Substitutions in a nanobody modelled against an Alkalispirochaeta tetraphosphatase

The target, bis(5'-nucleosyl)-tetraphosphatase (symmetrical) from Alkalispirochaeta, possibly one domain of it: MSSFADMIPVIERLERELPRFLSPDRYSHTLRVRQVAEALGRRFSLPLLPVGLAALAHDLERDRSHSDLLSCARERGIPLARRDLAHPVLLHGPVAADRLRREYHVVDEAVLQAVRHHTLGHPCFAEPSHQVGQVLFVADFCDPLRASVDGAMQEEILALADLPCMVREVIARTRAIFGELEEPTEQLYARLNGVNGNGA

The starting binder, a 115-residue nanobody: QVQLQESGGGLVQAGGSLRLSCAASGSISRIQSMTWYRQAPGKQREWVATMLENGETFYASSVEGRFTLSRDNAKNTVYLQMNSLKPEDTAVYYCNLQTDDDEYWGQGTQVTVSS

Here is the predicted structure of the unmutated complex.
Amino acid sequence: MSSFADMIPVIERLERELPRFLSPDRYSHTLRVRQVAEALGRRFSLPLLPVGLAALAHDLERDRSHSDLLSCARERGIPLARRDLAHPVLLHGPVAADRLRREYHVVDEAVLQAVRHHTLGHPCFAEPSHQVGQVLFVADFCDPLRASVDGAMQEEILALADLPCMVREVIARTRAIFGELEEPTEQLYARLNGVNGNGA
Amino acid sequence: QVQLQESGGGLVQAGGSLRLSCAASGSISRIQSMTWYRQAPGKQREWVATMLENGETFYASSVEGRFTLSRDNAKNTVYLQMNSLKPEDTAVYYCNLQTDDDEYWGQGTQVTVSS
Repeated sequence: MSSFADMIPVIERLERELPRFLSPDRYSHTLRVRQVAEALGRRFSLPLLPVGLAALAHDLERDRSHSDLLSCARERGIPLARRDLAHPVLLHGPVAADRLRREYHVVDEAVLQAVRHHTLGHPCFAEPSHQVGQVLFVADFCDPLRASVDGAMQEEILALADLPCMVREVIARTRAIFGELEEPTEQLYARLNGVNGNGA
Repeated sequence: QVQLQESGGGLVQAGGSLRLSCAASGSISRIQSMTWYRQAPGKQREWVATMLENGETFYASSVEGRFTLSRDNAKNTVYLQMNSLKPEDTAVYYCNLQTDDDEYWGQGTQVTVSS
């Protein structure tokens, strides 16, 4: 059984290095997302080290140029969808997850998948072992200084009884704003509706 | 601080051509990409084409071979040359600019293709 204690040196390294990779505004966003994510982790009795690590790392590659993200994805064999050609910024999750594995030696799959898929979500977040992904997905939307999202909406989401409800509500609000959503987002929504509400 | 101005839309017969322009002005941080979207009445907004800062281009399958992106870096302007236009190309076309700091949208330009 792997120990979450192995994440402590990675977290400490990211705390030192992130200010060098990210603009001050992006770094401040990262810290706020970690704060929300850890509050959710405490509320739902989740291990805090994986939650904190995923939150710290989620935007690791966010400030790279779009051409650099595409070039990196091609060189590393990261799959490209047509949506990534339309919106190369979407690659910052997959590229960050690859870097965490290769350079920071993160082996925890729940953390890697949470980071990889934090922007659009993914059906794997519906698996019991991947609740870190649900936490990060909600926390990223609920950054209190997120300019595009109403604070009252964020409070309503965070007041819901469980993480699957919060994730579904984030997706529903995103659909109301943008209309059609990407396939992984809709698959996650459908998968969470298939989680039997009797166990809520 | 950044403003996008689309132009070049209009009415054209099927098989015709139009050239759209998207000019960016203001205090612009490093440009990452410029993207064209379109939205027909009653439909969802649809990706059309993207040009990256390094000049690389990508196209939706519905327009590939008919539409071509180009740019004039001296004017911070991206062009969408639309050839062999079809009635289903009728839409409002929107320019999207992504920079290091933010995302900007134009107000759109109408393209109408009559049969």

The site centres on two stretches of the target, S65 to R74 and R82 to V89, both partly helical, with loop residue E180 also involved. The binder meets it with all three CDRs and framework residues Y37, Q44 and W47 (numbering is sequential, not an antibody scheme). All structures and outcomes here come from modelling, and none has been checked in the lab. Each variant is built on and compared with the best design so far, called the reference, which is initially the starting binder.

The first substitution is E to D at position 53 in CDR2, where the glutamate hydrogen bonds to the target's S67. Computed binding goes down. The shorter aspartate keeps that bond and also reaches the backbone of S67, so the contacts don't explain the loss.

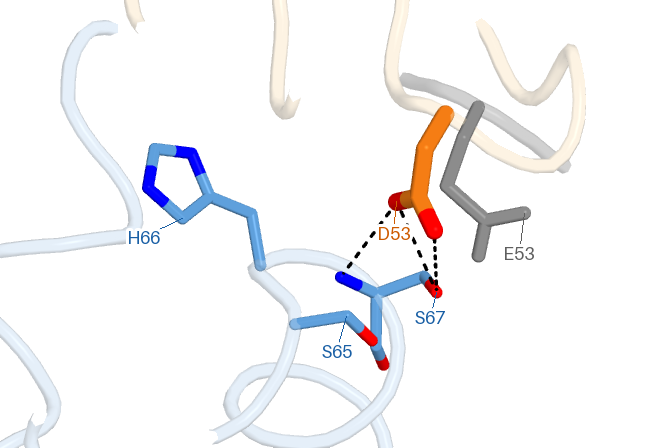
E to D at position 53 near target S65, H66 and S67, with the old side chain gray, the new one orange and target residues blue. Throughout, dashed lines are the polar contacts of just the one model drawn; a bond that most other predictions lack is treated as absent in the text.

Binder E56, also in CDR2, forms a salt bridge with the target's R74. Changing E to R at position 56 is predicted to diminish binding sharply. The model cannot place this variant reliably, but facing one arginine with another probably turns attraction into repulsion.

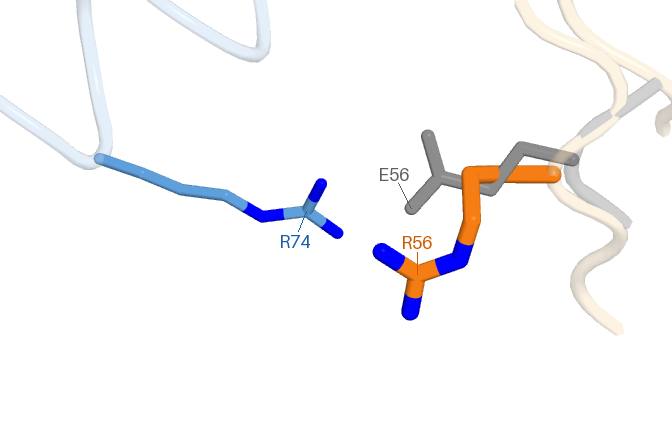
E to R at position 56 near target R74, with the variant laid onto the reference pose.

E to N at position 53 puts a short, neutral amide in place of the glutamate bonded to target S67. The modelled interaction gets much weaker, and the pose is uncertain. Asparagine can still hydrogen bond, so the missing negative charge may be what matters.

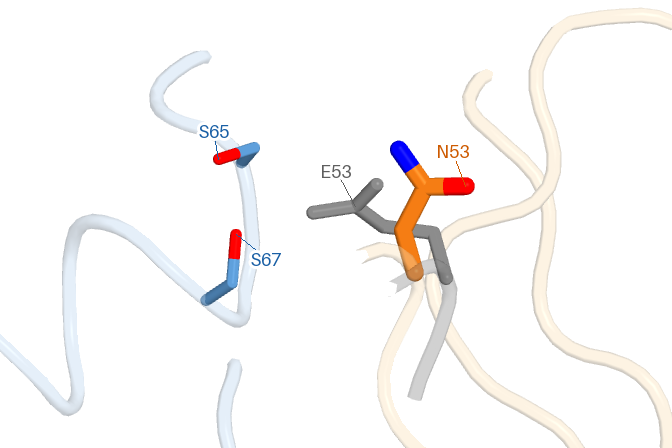
E to N at position 53 beside target S65 and S67.

One variant combines E to Q at position 53 with F to K at position 58. In the reference, E53 bonds to target S67, while the F58 ring rests against target L70 and L85. The pair is predicted to bind more weakly, with no dependable pose. Lysine seems a poor partner for two leucines, but the effects of the two substitutions can't be separated here.

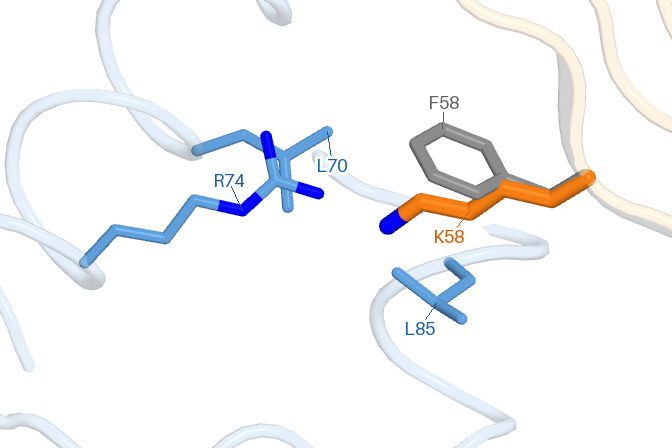
F to K at position 58 near target L70, R74 and L85, with the variant overlaid on the reference pose.

With N to Y at position 54, a large aromatic replaces a small CDR2 residue lying against target S67. Computed binding drops, and the binder's placement becomes unclear. The ring may be too bulky for this spot.

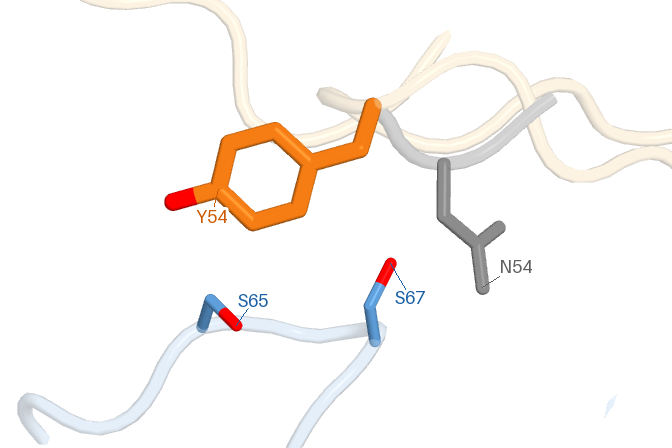
N to Y at position 54 beside target S65 and S67.

Binder L52 in CDR2 sits against the target's S67 and L70. A variant with L to Y at position 52 is predicted to bind far more weakly. No trustworthy pose emerges, though a long, rigid ring could well crowd the space that leucine fills.

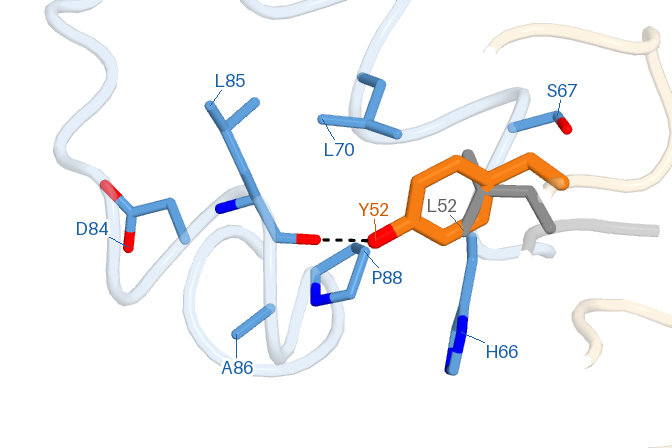
L to Y at position 52 among target H66, S67, L70, D84, L85, A86 and P88.

E to Q at position 53, now on its own, keeps the length of the side chain bonded to target S67 but removes its charge. Computed binding falls steeply and the pose is unresolved. As with asparagine, the inference is that an amide is a poorer partner here than a carboxylate. The loss is larger than when lysine at 58 accompanied it, so that earlier result is no clear evidence against the lysine.

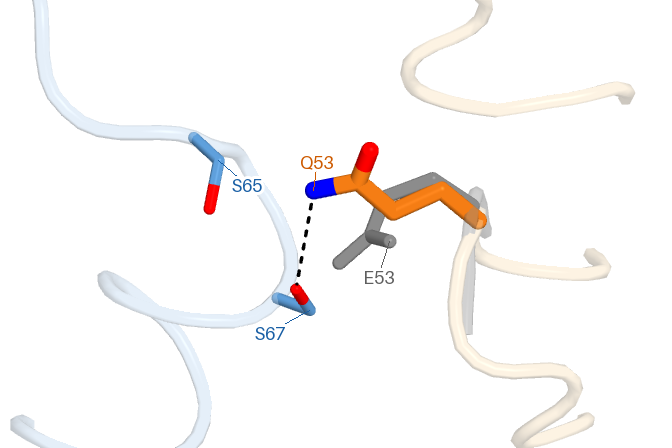
E to Q at position 53 beside target S65 and S67.

Q to T at position 32 comes together with N to D at position 54. Q32, in CDR1, lies along target S65 and H66 and hydrogen bonds to the H66 backbone, while N54 touches target S67. The modelled interaction weakens greatly, and no clear binding mode is found. Threonine may be too short to reach that backbone, but the new charge at 54 could equally be responsible.

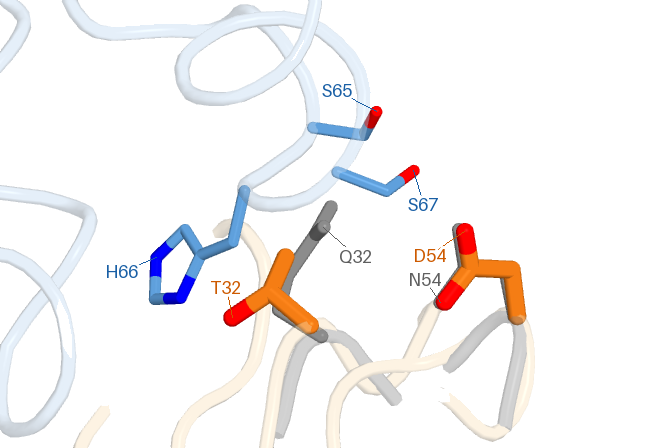
Q to T at position 32 and N to D at position 54 near target S65, H66 and S67, laid onto the reference pose.

E to V at position 53 exchanges the hydrogen-bonding partner of target S67 for a branched hydrocarbon. This is predicted to diminish binding severely. The geometry is uncertain, but valine has neither a charge nor a polar group to offer the serine.

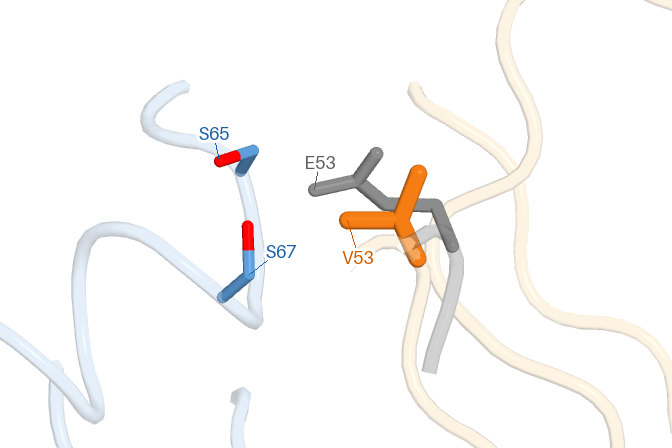
E to V at position 53 near target S65 and S67, overlaid on the reference pose.

Binder T50 in CDR2 hydrogen bonds to the backbone of the target's A86. With T to F at position 50, computed binding goes down a long way, and the model settles on no convincing pose. Phenylalanine lacks the hydroxyl and probably doesn't fit so close to the target's main chain.

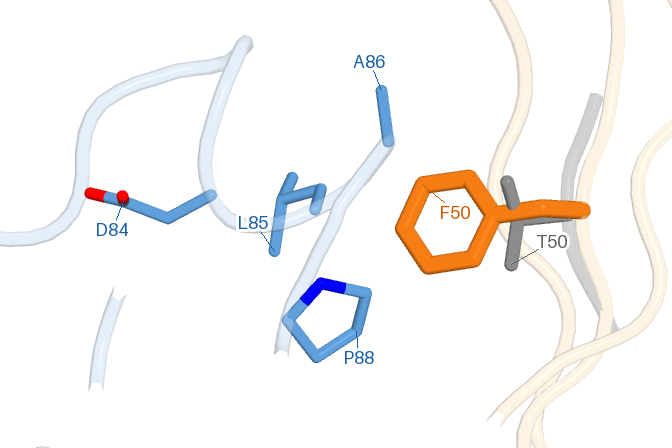
T to F at position 50 near target D84, L85, A86 and P88, laid onto the reference pose.

In CDR3, Q98 rests against the target's H66. Changing Q to W at position 98 is predicted to boost binding. The tryptophan keeps that contact, extends to target V89 and hydrogen bonds to target H87. An indole offers a broad nonpolar face along with an NH donor, which plausibly suits a patch of histidines and valine. This variant becomes the reference.

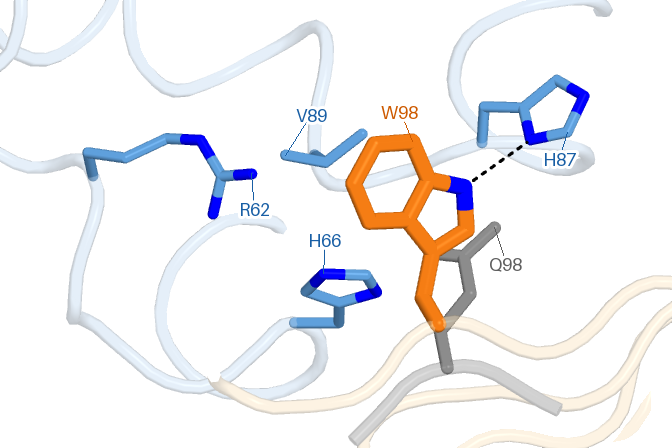
Q to W at position 98 among target R62, H66, H87 and V89.

N to D at position 96 adds a charge to a CDR3 residue that only grazes target H87. Computed binding is essentially unchanged. The aspartate stays just as peripheral, which probably explains the tolerance. Binder T50 gains a hydrogen bond to the backbone of target L85 without evident benefit, and the substitution is not kept.

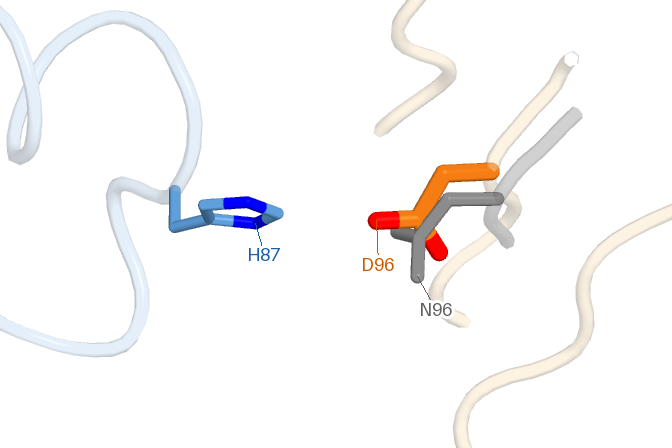
N to D at position 96 beside target H87.

In the W98 reference, binder L52 contacts target S67 and P88. With L to K at position 52, the modelled interaction gets far weaker. The binder adopts a different pose, in which the lysine forms a salt bridge with the target's D25, outside the original site. The likely reading is that a charge is unwelcome in the leucine's partly nonpolar niche, and the new ion pair doesn't compensate.

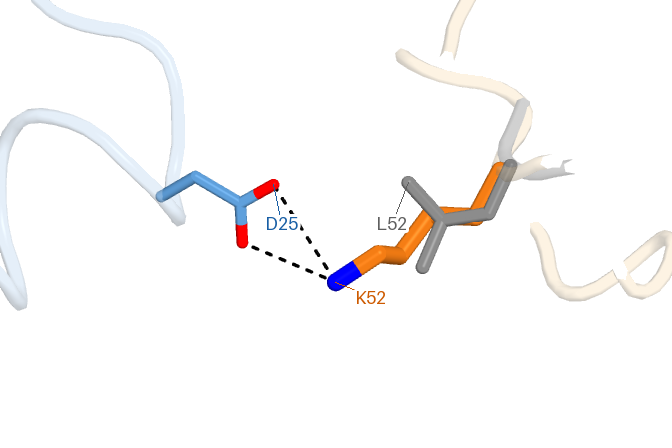
L to K at position 52 near target D25, with the old binder laid onto the new pose.

E to Q at position 56 neutralizes the residue that forms the salt bridge with target R74. Computed binding stays about level, and the reference keeps its glutamate. The glutamine only brushes target S67 and R74, so the bridge appears dispensable. That suggests the earlier trouble with arginine came from its positive charge or bulk more than from losing the bridge.

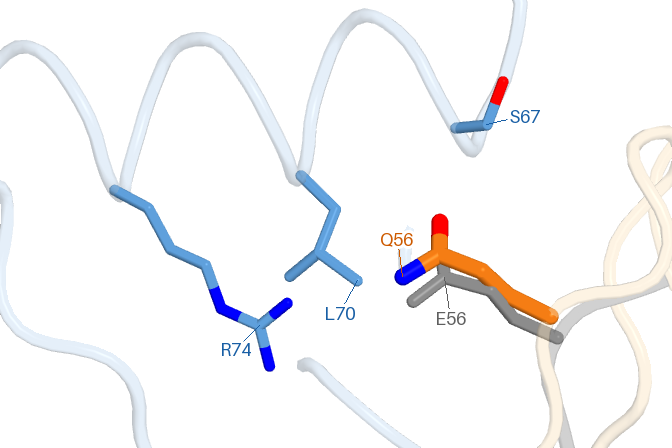
E to Q at position 56 near target S67, L70 and R74.

L to I at position 52 moves the branch point of the side chain touching target S67 and P88. This variant is predicted to bind more tightly. Isoleucine lies against target H66, S67 and L70, and since size and hydrophobicity hardly change, a better shape fit is the likely reason. The reference now carries I52 and W98.

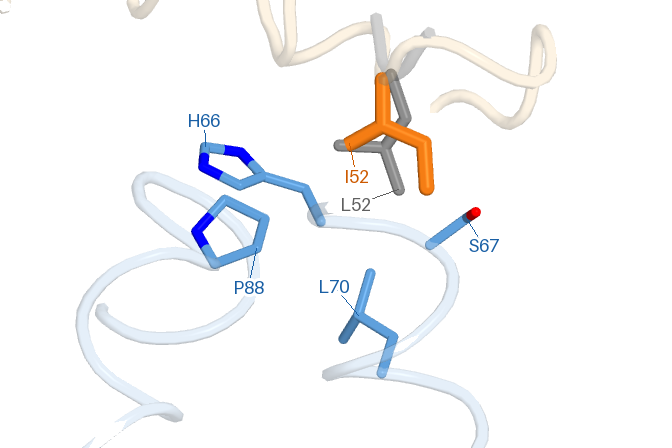
L to I at position 52 among target H66, S67, L70 and P88.

I to G at position 52 removes the side chain that meets target H66, S67 and L70. Computed binding plunges, leaving no well-defined pose. Glycine presumably opens a gap in the interface and may also loosen CDR2.

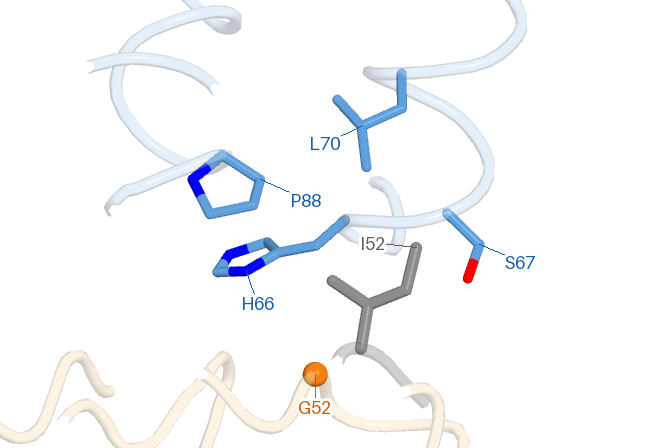
I to G at position 52 among target H66, S67, L70 and P88.

Binder S33 in CDR1 hydrogen bonds to the target's H66. Changing S to V at position 33 is predicted to diminish binding heavily. The placement is unreliable, so the cause is a guess, but valine both removes the hydroxyl and adds bulk beside the histidine.

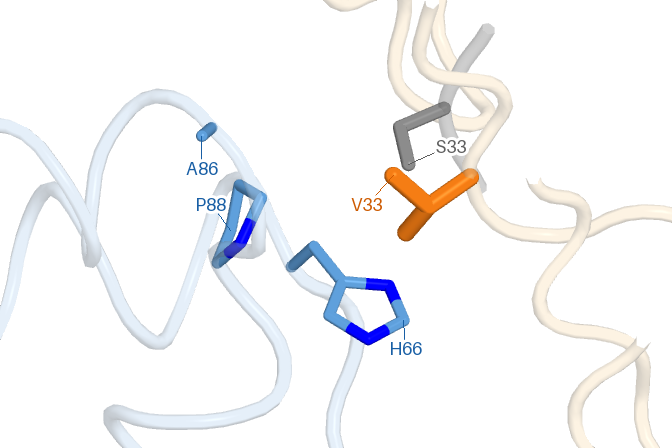
S to V at position 33 near target H66, A86 and P88.

T to V at position 35 is paired with E to D at position 53. In the reference, T35 in CDR1 hydrogen bonds to the backbone of target A86, and E53 bonds to target S65 and to the side chain and backbone of S67. The modelled interaction gets stronger, and both substitutions are kept. V35 makes only slight contact with A86. D53 still lies against S67 and bonds to it, and it reaches the H66 backbone while giving up S65. Elsewhere, binder I52 loses contact with target L70, and W98 loses its bond to target H87.

Those contacts don't clearly account for the gain, and neither substitution can take the credit. Valine at 35 is never tested alone, and aspartate at 53 alone lowers computed binding in the starting design, so its effect may depend on the surrounding residues.

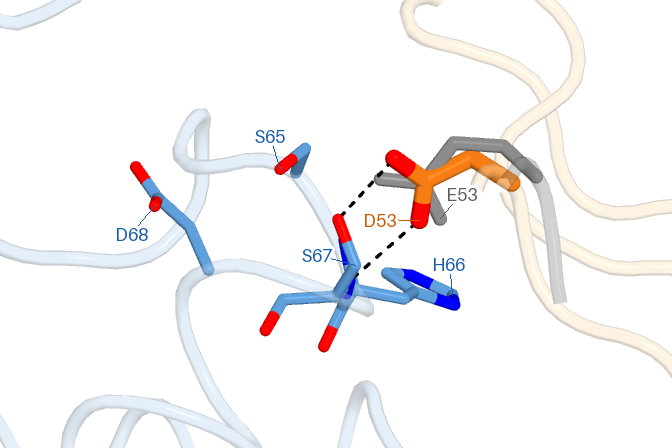
E to D at position 53 near target S65, H66, S67 and D68.

The best design overall carries V35, I52, D53 and W98. It is predicted to bind far more tightly than the starting nanobody, and its interface is modelled with confidence.

Its sequence: QVQLQESGGGLVQAGGSLRLSCAASGSISRIQSMVWYRQAPGKQREWVATMIDNGETFYASSVEGRFTLSRDNAKNTVYLQMNSLKPEDTAVYYCNLWTDDDEYWGQGTQVTVSS

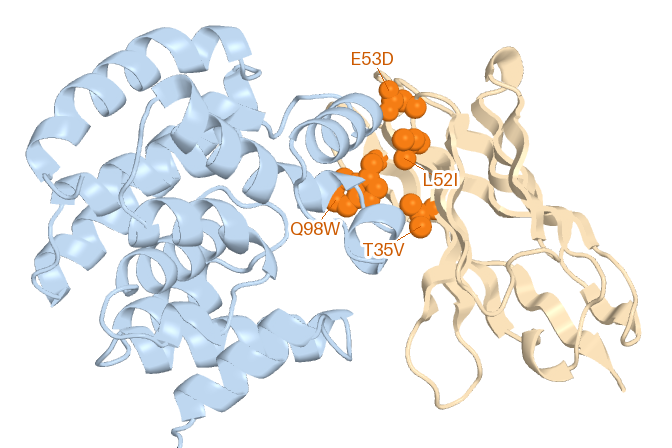
The whole final complex, with the target pale blue, the binder pale orange and the side chains that differ from the start as orange spheres.

For this target, the predictions favor close-fitting nonpolar side chains surrounded by well-placed hydrogen bonds. Binder position 52 does best with a medium, branched aliphatic residue, isoleucine over leucine, against target H66, S67 and P88. Position 98 benefits from tryptophan over target H66 and V89. Position 53 prefers a carboxylate facing target S67, with aspartate favored only in the design that also has V35, I52 and W98. Small hydroxyl side chains suit position 33, for target H66, and position 50, for the backbone of target A86.

The best model also retains binder Q32 on target S65 and H66, N54 on S67, F58 on L70 and L85, Y37 on H87, W47 on R82 and A86, and Q44 on E180. Of these, only N54 is varied alone, so the case for the others rests mainly on their contacts. Position 56 accepts glutamate or glutamine, and position 96 asparagine or aspartate.

The predictions argue against arginine at 56 opposite target R74, aromatic rings at 50, 52 or 54, lysine or glycine at 52, valine at 33, and an amide or valine in place of the acid at 53.